# Substitutions in a minibinder against a cytochrome oxidase copper A domain

The target was a cytochrome oxidase subunit II copper A binding domain-containing protein from Acidobacteriota, possibly just one domain of it.

Target sequence: MRKTIFFTFLGLLSLAEALGCRSGATEHIKVTMKKYSFDPAVIRVKSGDTVELEVSSADVQHGFSVPRLGIKEPVQPGTPAKITFKAPAKGEYGIECSVICGPHHEDMQAKLVVE

Starting binder sequence: SFVQEINDFQSRYSRQFRRYMRPRRRKLREYEEKLKSGKISEEEYEEARRPYEIIKEIFYIEAKILILEKLIRAIREGRPSPSEIRQVIPILLQ

Co-folded model of the target and the binder:
């Protein structure tokens, strides 16, 4: 009796997911890093979308990092970094500079807001 | 790779420093509120802020010293390629 209910429930859940889920869109976002900020400082994306970031530096070497997502990429002046990821569950994810770029390096923070 | 080692070090060190500075930044925000409300002068605010700024400068200098030590040790061990050295040197000079 429980095995039959489990199988039926699992089948219905799978069908509902197939009918209700569209492939996520691809979001293209440009980010500029400089001493000591990100532009934009808030990046808004939809959960499940493929996010393609183009991250450039306006001055010195920086690092684009989203620790909760395991993202860490150096960003050289003159050579934008391309970063691709699947937008995770809804929430706020900290963005920080991972290269020590100057005395105010610790102030260099932004947010990834997943809606 | 050696470049990844330096990047990992910078991330860990930066997060430790941010954690260290969090209560100090919170304290400084209290002084900012007093300045806005007229309870302290600009001179009193700057006196409170000065140690915070000095600590940031010391942290930055220490970080570069530690990266340089890692680079020197790695070079003596024959580990980094010329390309890896070229990627790390700008971090020390910026």
């Amino acid at each position: 009796m429980r095995k039959t209910i489990f199988f039926t429930f699992l089948g219905l859940l799978s069908l509902a997911e197939a009918l209700g889920c569209r492939s996520g869109a691809t979001e293209h976002i440009k980010v500029t890093m400089k001493k000591y900020s990100f532009d934009p400082a808030v990046i808004r994306v939809k959960s499940g979308d493929t996010v393609e970031l183009e991250v450039s530096s306006a001055d010195v070497q920086h690092g684009f990092s989203v620790p909760r997502l395991g993202i860490k990429e150096p960003v050289q002046p003159g050579t934008p970094a391309k970063i691709t990821f699947k937008a995770p569950a809804k929430g706020e994810y900290g963005i920080e500079c991972s290269v020590i770029c100057g005395p105010h390096h610790e102030d260099m923070q932004a947010k990834l807001v997943v809606e | 790779s050696f470049v990844q080692e330096i990047n990992d070090f910078q991330s860990r060190y930066s997060r430790q420093f941010r954690r260290y500075m969090r209560p100090r930044r919170r304290k400084l925000r209290e002084y900012e509120e007093k300045l806005k409300s007229g309870k302290i002068s600009e001179e009193e605010y700057e006196e409170a802020r000065r140690p915070y700024e000095i600590i940031k400068e010391i942290f930055y200098i220490e970080a570069k010293i530690l990266i340089l030590e890692k680079l020197i040790r790695a070079i003596r061990e024959g580990r980094p390629s010329p390309s890896e050295i070229r990627q790390v040197i700008p971090i020390l000079l910026q």

Every structure and binding outcome here came from a computed prediction, not a measurement.

## Polar contacts along the interface

The first design carried Gln10→Arg and Arg15→Trp in binder helix 1. Gln10 had rested against the target's loop residues Val99 and Ile100, hydrogen bonding to the Ile100 backbone, while Arg15 only grazed target Glu96. With both substitutions, predicted binding fell far below that of the starting binder, which remained the baseline. No reliable pose emerged. Losing the backbone hydrogen bond was a plausible cause, but the bulky tryptophan could also have contributed.

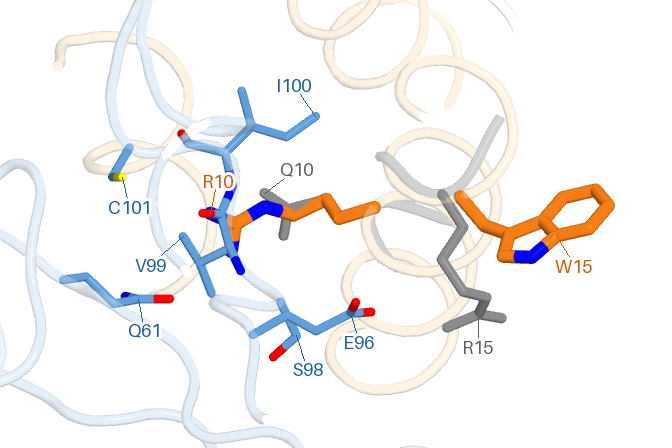
Gln10→Arg and Arg15→Trp laid onto the earlier pose near target Glu96, Val99 and Ile100, with old side chains gray, new ones orange and target residues blue. These views use one predicted model apiece and draw its polar contacts as dashes; the text goes by what most predictions agree on, which may be fewer bonds.

Next came Lys56→Ile in helix 2 and Gln94→Asp at the binder's C-terminus. Lys56 had hydrogen bonded to target His104 and formed salt bridges with Glu106 and Asp107. Gln94 had lain against target Val60 and Gln61, bonding to the latter's backbone. This variant was predicted to engage the target far less strongly than the baseline did, and its placement was uncertain. Isoleucine could not pair with the acidic patch, though its effect was inseparable from the aspartate's.

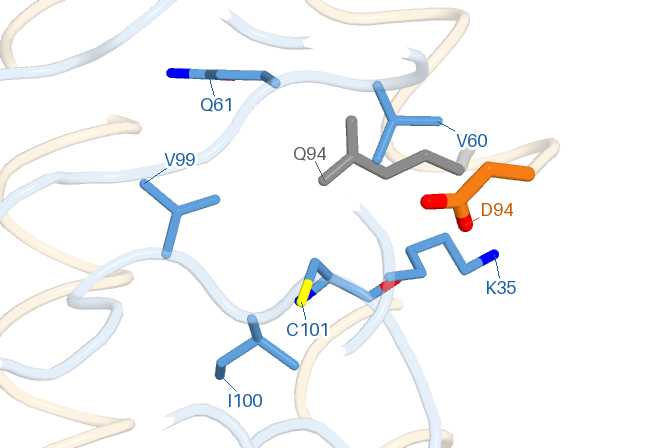
Gln94→Asp near target Val60, Gln61 and Ile100.

Arg18→Val replaced a helix 1 residue that had formed a salt bridge with target Glu96 and hydrogen bonds to the backbones of His105 and Glu106. The predicted binding call was a loss, and the model could not settle on a pose. Valine, short and uncharged, presumably could not replace a guanidinium group that linked a strand and a helix of the target.

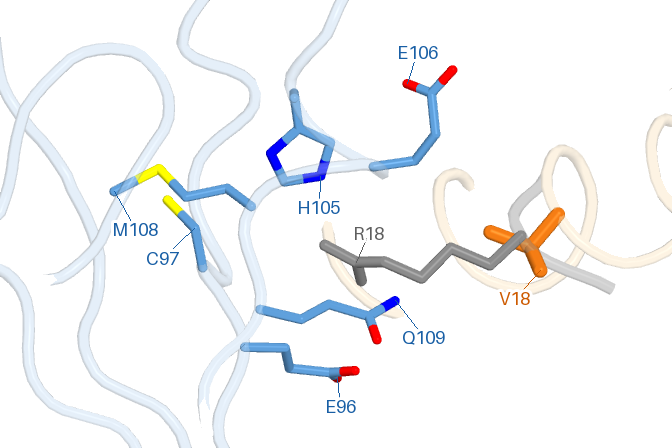
Arg18→Val near target Glu96, His105 and Glu106.

## Packing against the target's loops and helix

Tyr60→Glu removed a helix 2 ring that had covered the target's Ile100, Gly102 and Pro103. Predicted binding went down. Glu60 still met Gly102 and Pro103 but no longer Ile100, suggesting that this nonpolar stretch suited a broad ring better than a carboxylate.

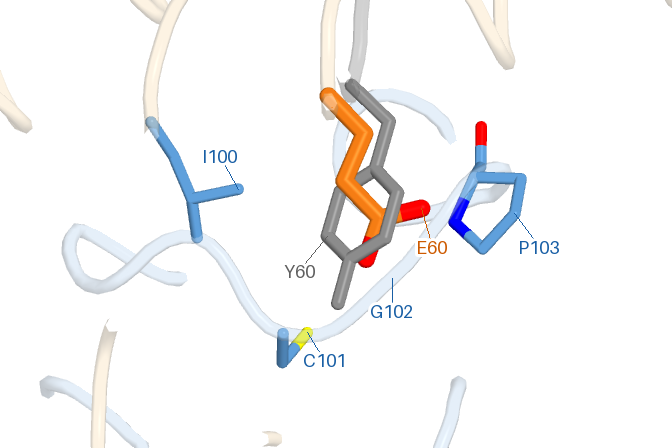
Tyr60→Glu beside target Ile100, Gly102 and Pro103.

Ile91→Leu, in helix 3, was paired with Gln94→Leu. Both original residues had touched target Gln61, and Gln94 had also bonded to its backbone and contacted Val60. The variant was modelled to engage the target about as strongly as the baseline did, and was not kept. Leu91 only brushed target Gln61 and Val99, and Leu94 made no lasting contact. Binder Lys64, however, gained a hydrogen bond to the target's Ile100 backbone, which may have offset those losses.

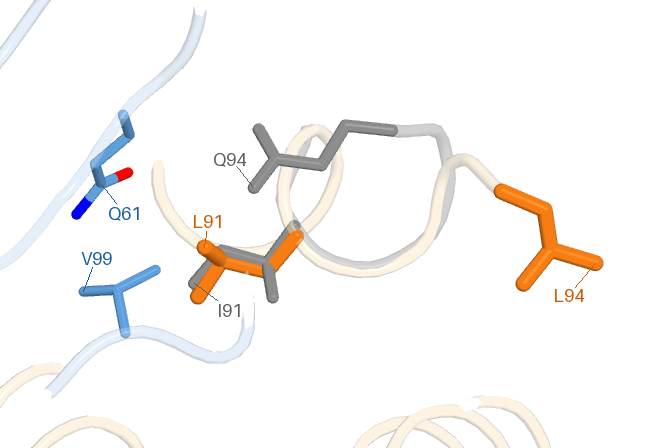
Gln94→Leu and Ile91→Leu near target Gln61 and Val99, with the old binder laid onto the new pose.

Phe17→Ile in helix 1 came with Glu57→Ser in helix 2. Phe17 had leaned on target Glu106, and Glu57 on target Pro103. The predicted call was essentially no change, so the baseline stood. Ile17 kept the Glu106 contact, while Ser57 scarcely reached Pro103. Neither the ring nor the glutamate appeared essential.

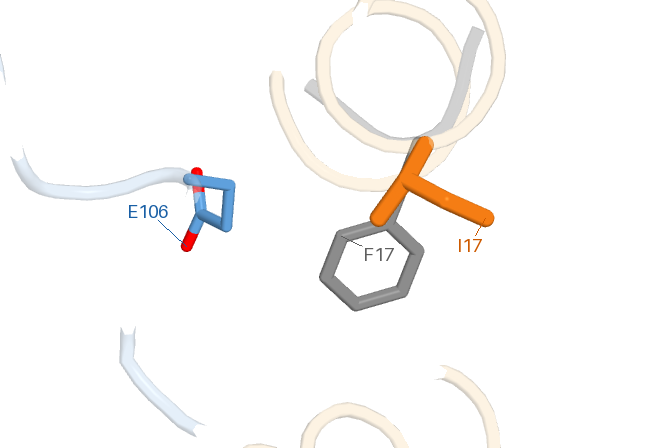
Phe17→Ile beside target Glu106.

Ala63→Leu in helix 2 was combined with Ile91→Leu. Ala63 had sat against target Ile100, and Ile91 against target Gln61. With this pair, predicted binding dropped sharply, and no dependable pose was found. Since Leu91 had been tolerated in another pairing, crowding between Leu63 and target Ile100 seemed the likelier cause.

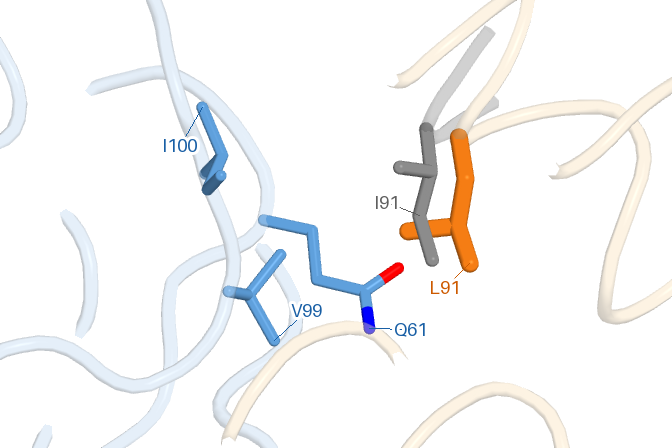
Ile91→Leu near target Gln61, Val99 and Ile100.

The next design joined Asn7→Leu in helix 1 with Ala63→Gly. Asn7 had made only glancing contact with target Lys72, Pro74 and Ser98, while Ala63 had abutted target Ile100. This variant was predicted to engage the target more strongly than the baseline did, and became the new baseline. Leu7 settled against Pro74, and Gly63 hardly touched Ile100. Added nonpolar packing, extra room for the target loop, or both could have explained the gain.

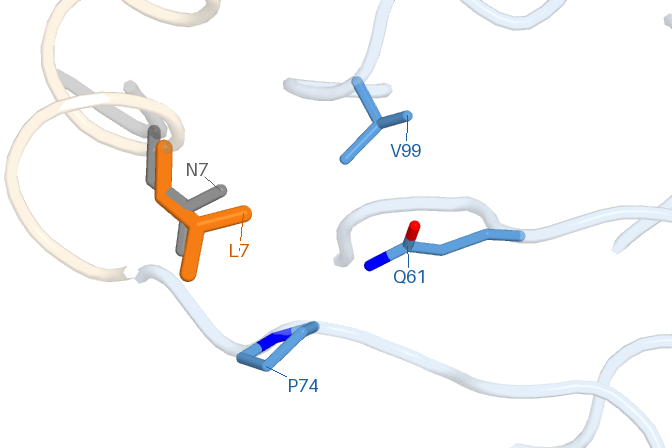
Asn7→Leu near target Pro74, with Gln61 and Val99 also drawn.

Glu53→Asn altered a helix 2 residue that had just skimmed target His104. The computed binding call was about the same as for the baseline, which was retained. Asn53 had no persistent target contact, consistent with a peripheral position.

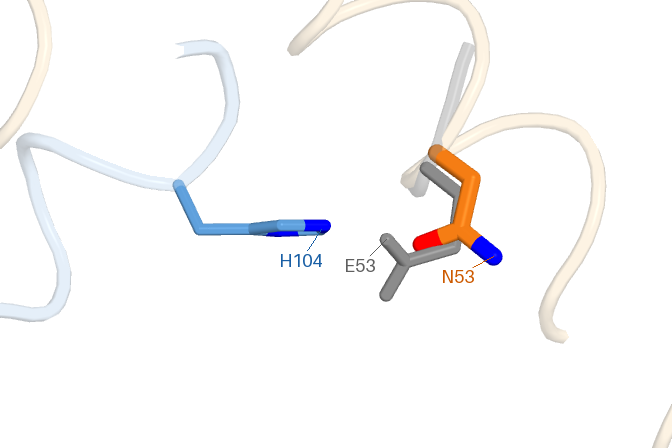
Glu53→Asn near target His104.

Tyr13→Phe took the hydroxyl off a helix 1 ring that had pressed against target Ile100. Predicted binding stayed roughly level, and the substitution was not adopted. Phe13 kept the contact, so the ring probably did the work.

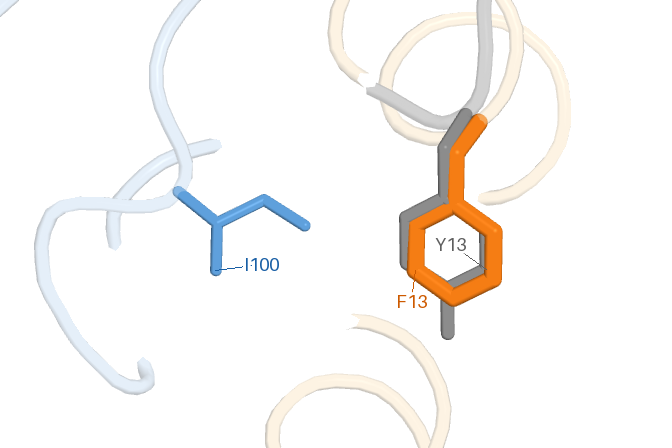
Tyr13→Phe beside target Ile100.

## Contacts around target Gln61 and Ile100

Lys27→Leu in helix 1 accompanied Gln94→Asp. Lys27 had no regular target contact, whereas Gln94 in this baseline touched target Val60 and Gln61 and bonded to the backbones of Gln61 and Ile100. The variant was predicted to engage the target less strongly than the baseline did. Leu27 stayed out of contact, and Asp94 retained only Val60. The shorter aspartate, lacking an amide donor, was the likelier cause, although it was never tested alone.

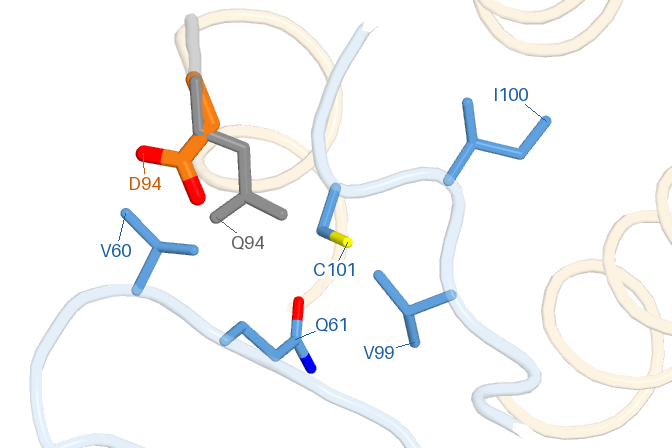
Gln94→Asp near target Val60, Gln61 and Ile100.

Ser11→Val in helix 1 was tried with Tyr60→Glu. Ser11 had touched target Lys72, and Tyr60 had spanned target Ile100, Gly102 and Pro103. The predicted call was a large loss. Val11 contacted Lys72 and Ser98, while Glu60 again let go of Ile100. Glu60 alone had cost less on the earlier baseline, hinting that the branched valine added a penalty, though its contacts did not show one.

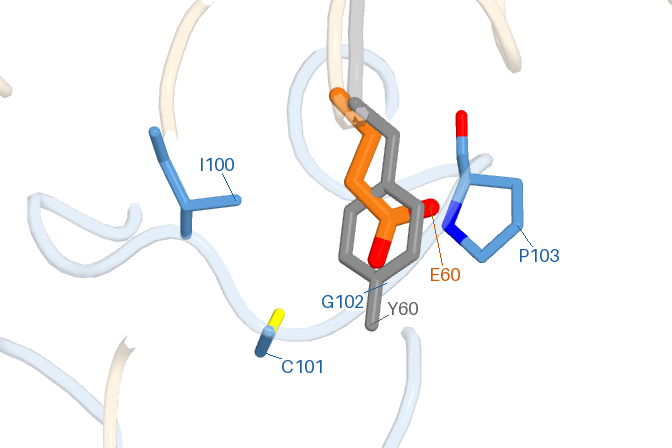
Tyr60→Glu beside target Ile100, Gly102 and Pro103.

Gln10→Val, made alone, replaced the side chain that had nestled against target Val99 and Ile100 and bonded to the Ile100 backbone. Predicted binding went down steeply, leaving no credible pose. Despite the nonpolar neighbours, the position seemed to need glutamine's reach and neutral amide, a combination that arginine had also lacked.

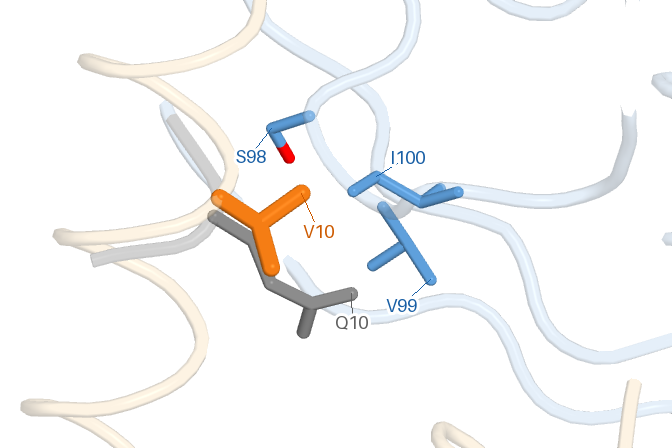
Gln10→Val near target Ser98, Val99 and Ile100.

Ile91→Leu was then made by itself, where isoleucine had rested on target Gln61. The variant was predicted to engage the target far more strongly than the baseline did, and replaced it. Leu91 kept the Gln61 contact. Elsewhere, binder Ser11 gained a backbone-to-backbone hydrogen bond with target Ser98, and binder Lys64 bonded to the target's Ile100 backbone. Moving the side-chain branch may have let the helices seat more closely. In the earlier pairings, the partner substitutions or the different baseline could have masked this benefit.

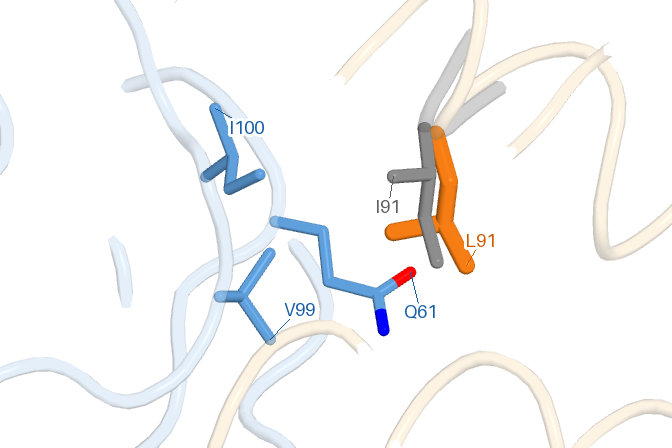
Ile91→Leu near target Gln61, Val99 and Ile100.

## Helices 1 and 2 against target Ser98 to Glu106

Phe17→Met came with Tyr60→Phe. Phe17 had contacted target Glu106, and Tyr60 the target's Ile100, Gly102 and Pro103. The computed call was a loss. Phe60 preserved its packing, but Met17 only grazed Glu106. Binder Arg25 lost its salt bridge to that glutamate, while binder Lys56 gained packing against target His104. A looser hold around Glu106 was one explanation, though the missing tyrosine hydroxyl could not be excluded.

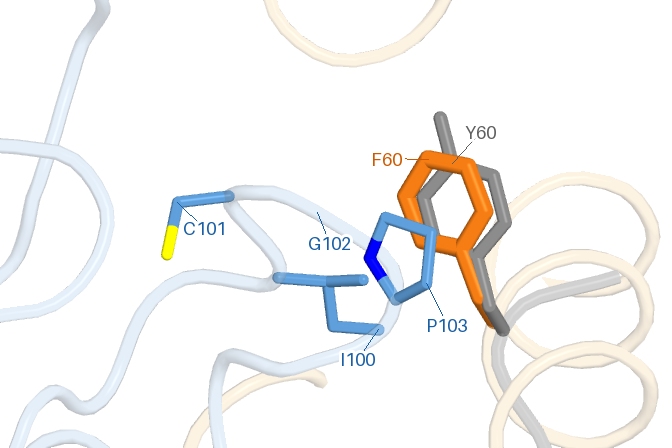
Tyr60→Phe beside target Ile100, Gly102 and Pro103.

Ser14→Asn in helix 1 was paired with Tyr52→Asn in helix 2. Ser14 had touched and hydrogen bonded to target His105, and Tyr52 had bonded to target Glu106. With both in place, predicted binding fell a long way. Asn14 kept His105 and added a bond to the target's Cys97 backbone, but Asn52 lost contact. Hydrogen bonds also vanished from binder Arg18 to the target's Met108 backbone, binder Lys56 to target His104, and binder Gln94 to the target's Ile100 backbone. Either substitution might have shifted the binder enough to outweigh the new bond.

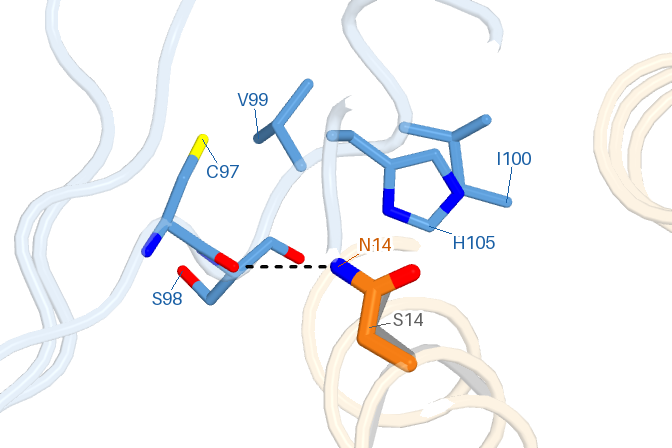
Ser14→Asn near target Cys97 and His105.

Ser14→Leu and Gly63→Val enlarged two small residues. Ser14 had bonded to target His105, and Gly63 had lain at the edge of contact with target Ile100. The variant was expected to engage the target far less strongly than the baseline did, and could not be placed with confidence. Crowding at either site was plausible, and leucine also gave up the serine's hydrogen bond.

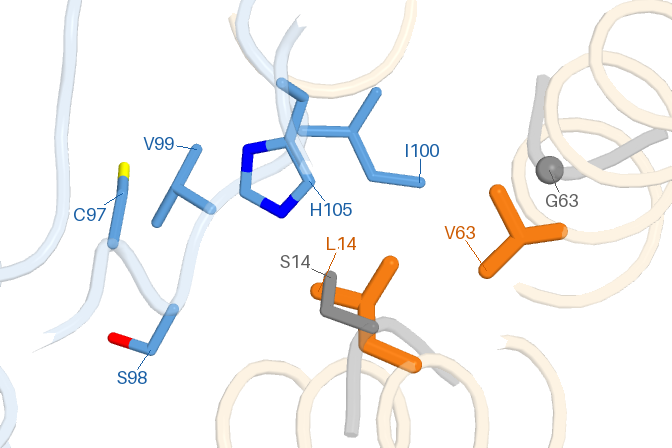
Ser14→Leu and Gly63→Val near target Ile100 and His105.

Gln10→Leu was combined with Arg25→Ser, also in helix 1. Gln10 had held the target's Val99 and Ile100, including the backbone bond, and Arg25 had formed a salt bridge with target Glu106. The predicted call was a heavy loss, with no trustworthy pose. Leucine lacked the amide, as had the other replacements at position 10, though removing the salt bridge may have contributed.

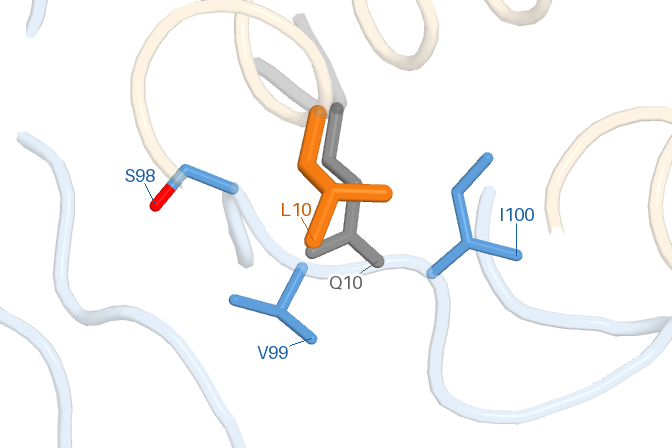
Gln10→Leu near target Ser98, Val99 and Ile100.

Ser11→Ala was made with Phe17→Val. Ser11 had touched target Lys72 and bonded through its backbone to target Ser98, while Phe17 had lain against target Glu106. Predicted binding went up, and this design became the baseline. Ala11 gave up Lys72 but kept the backbone bond, which needed no hydroxyl, and Val17 still met Glu106. Smaller side chains may have eased the fit, but the contacts did not explain the gain or assign it to either substitution.

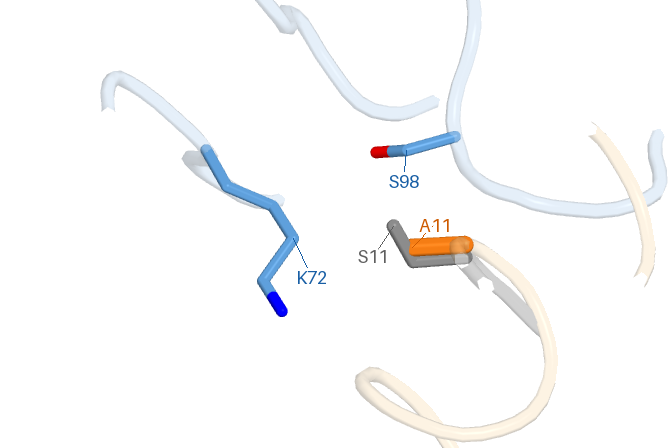
Ser11→Ala near target Lys72 and Ser98.

## What the target wants from a binder

The best design overall carried Asn7→Leu, Ser11→Ala, Phe17→Val, Ala63→Gly and Ile91→Leu. It had a confidently modelled interface and was predicted to bind far better than the starting binder.

Final binder sequence: SFVQEILDFQARYSRQVRRYMRPRRRKLREYEEKLKSGKISEEEYEEARRPYEIIKEIFYIEGKILILEKLIRAIREGRPSPSEIRQVIPLLLQ

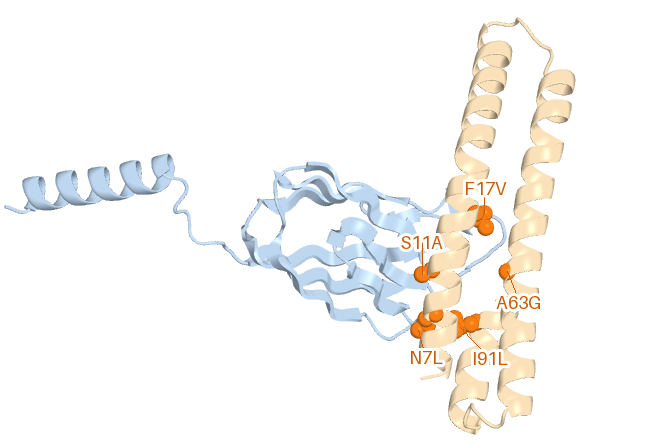
The whole final complex, with the target pale blue, the binder pale orange and side chains that differ from the start as orange spheres.

The predictions favored a binder that surrounded target Ile100 with both packing and backbone hydrogen bonds. Binder Gln10, Lys64 and Gln94 supplied the bonds, while rings at binder positions 13 and 60 covered the side chain. Tyrosine or phenylalanine served at 13, and tyrosine was the best supported choice at 60.

They also favored long, basic side chains facing the target's acidic residues, especially binder Arg18 at target Glu96 and the nearby backbone. Binder Arg15 and Lys56 added salt bridges to target Glu96 and Asp107, and binder Asp8 paired with target Lys72. Leucine suited binder position 91 against target Gln61 and, less certainly, position 7 against target Pro74. Compact residues appeared preferable at binder positions 11, 14, 17 and 63, with Ser14 bonding to target His105, though that evidence came from paired substitutions.

The clearest things to avoid were replacing binder Gln10, shortening Arg18 to valine and putting glutamate at position 60. Paired substitutions also argued against aspartate at 94, removing the charge at 56, and adding bulk at 14 or 63.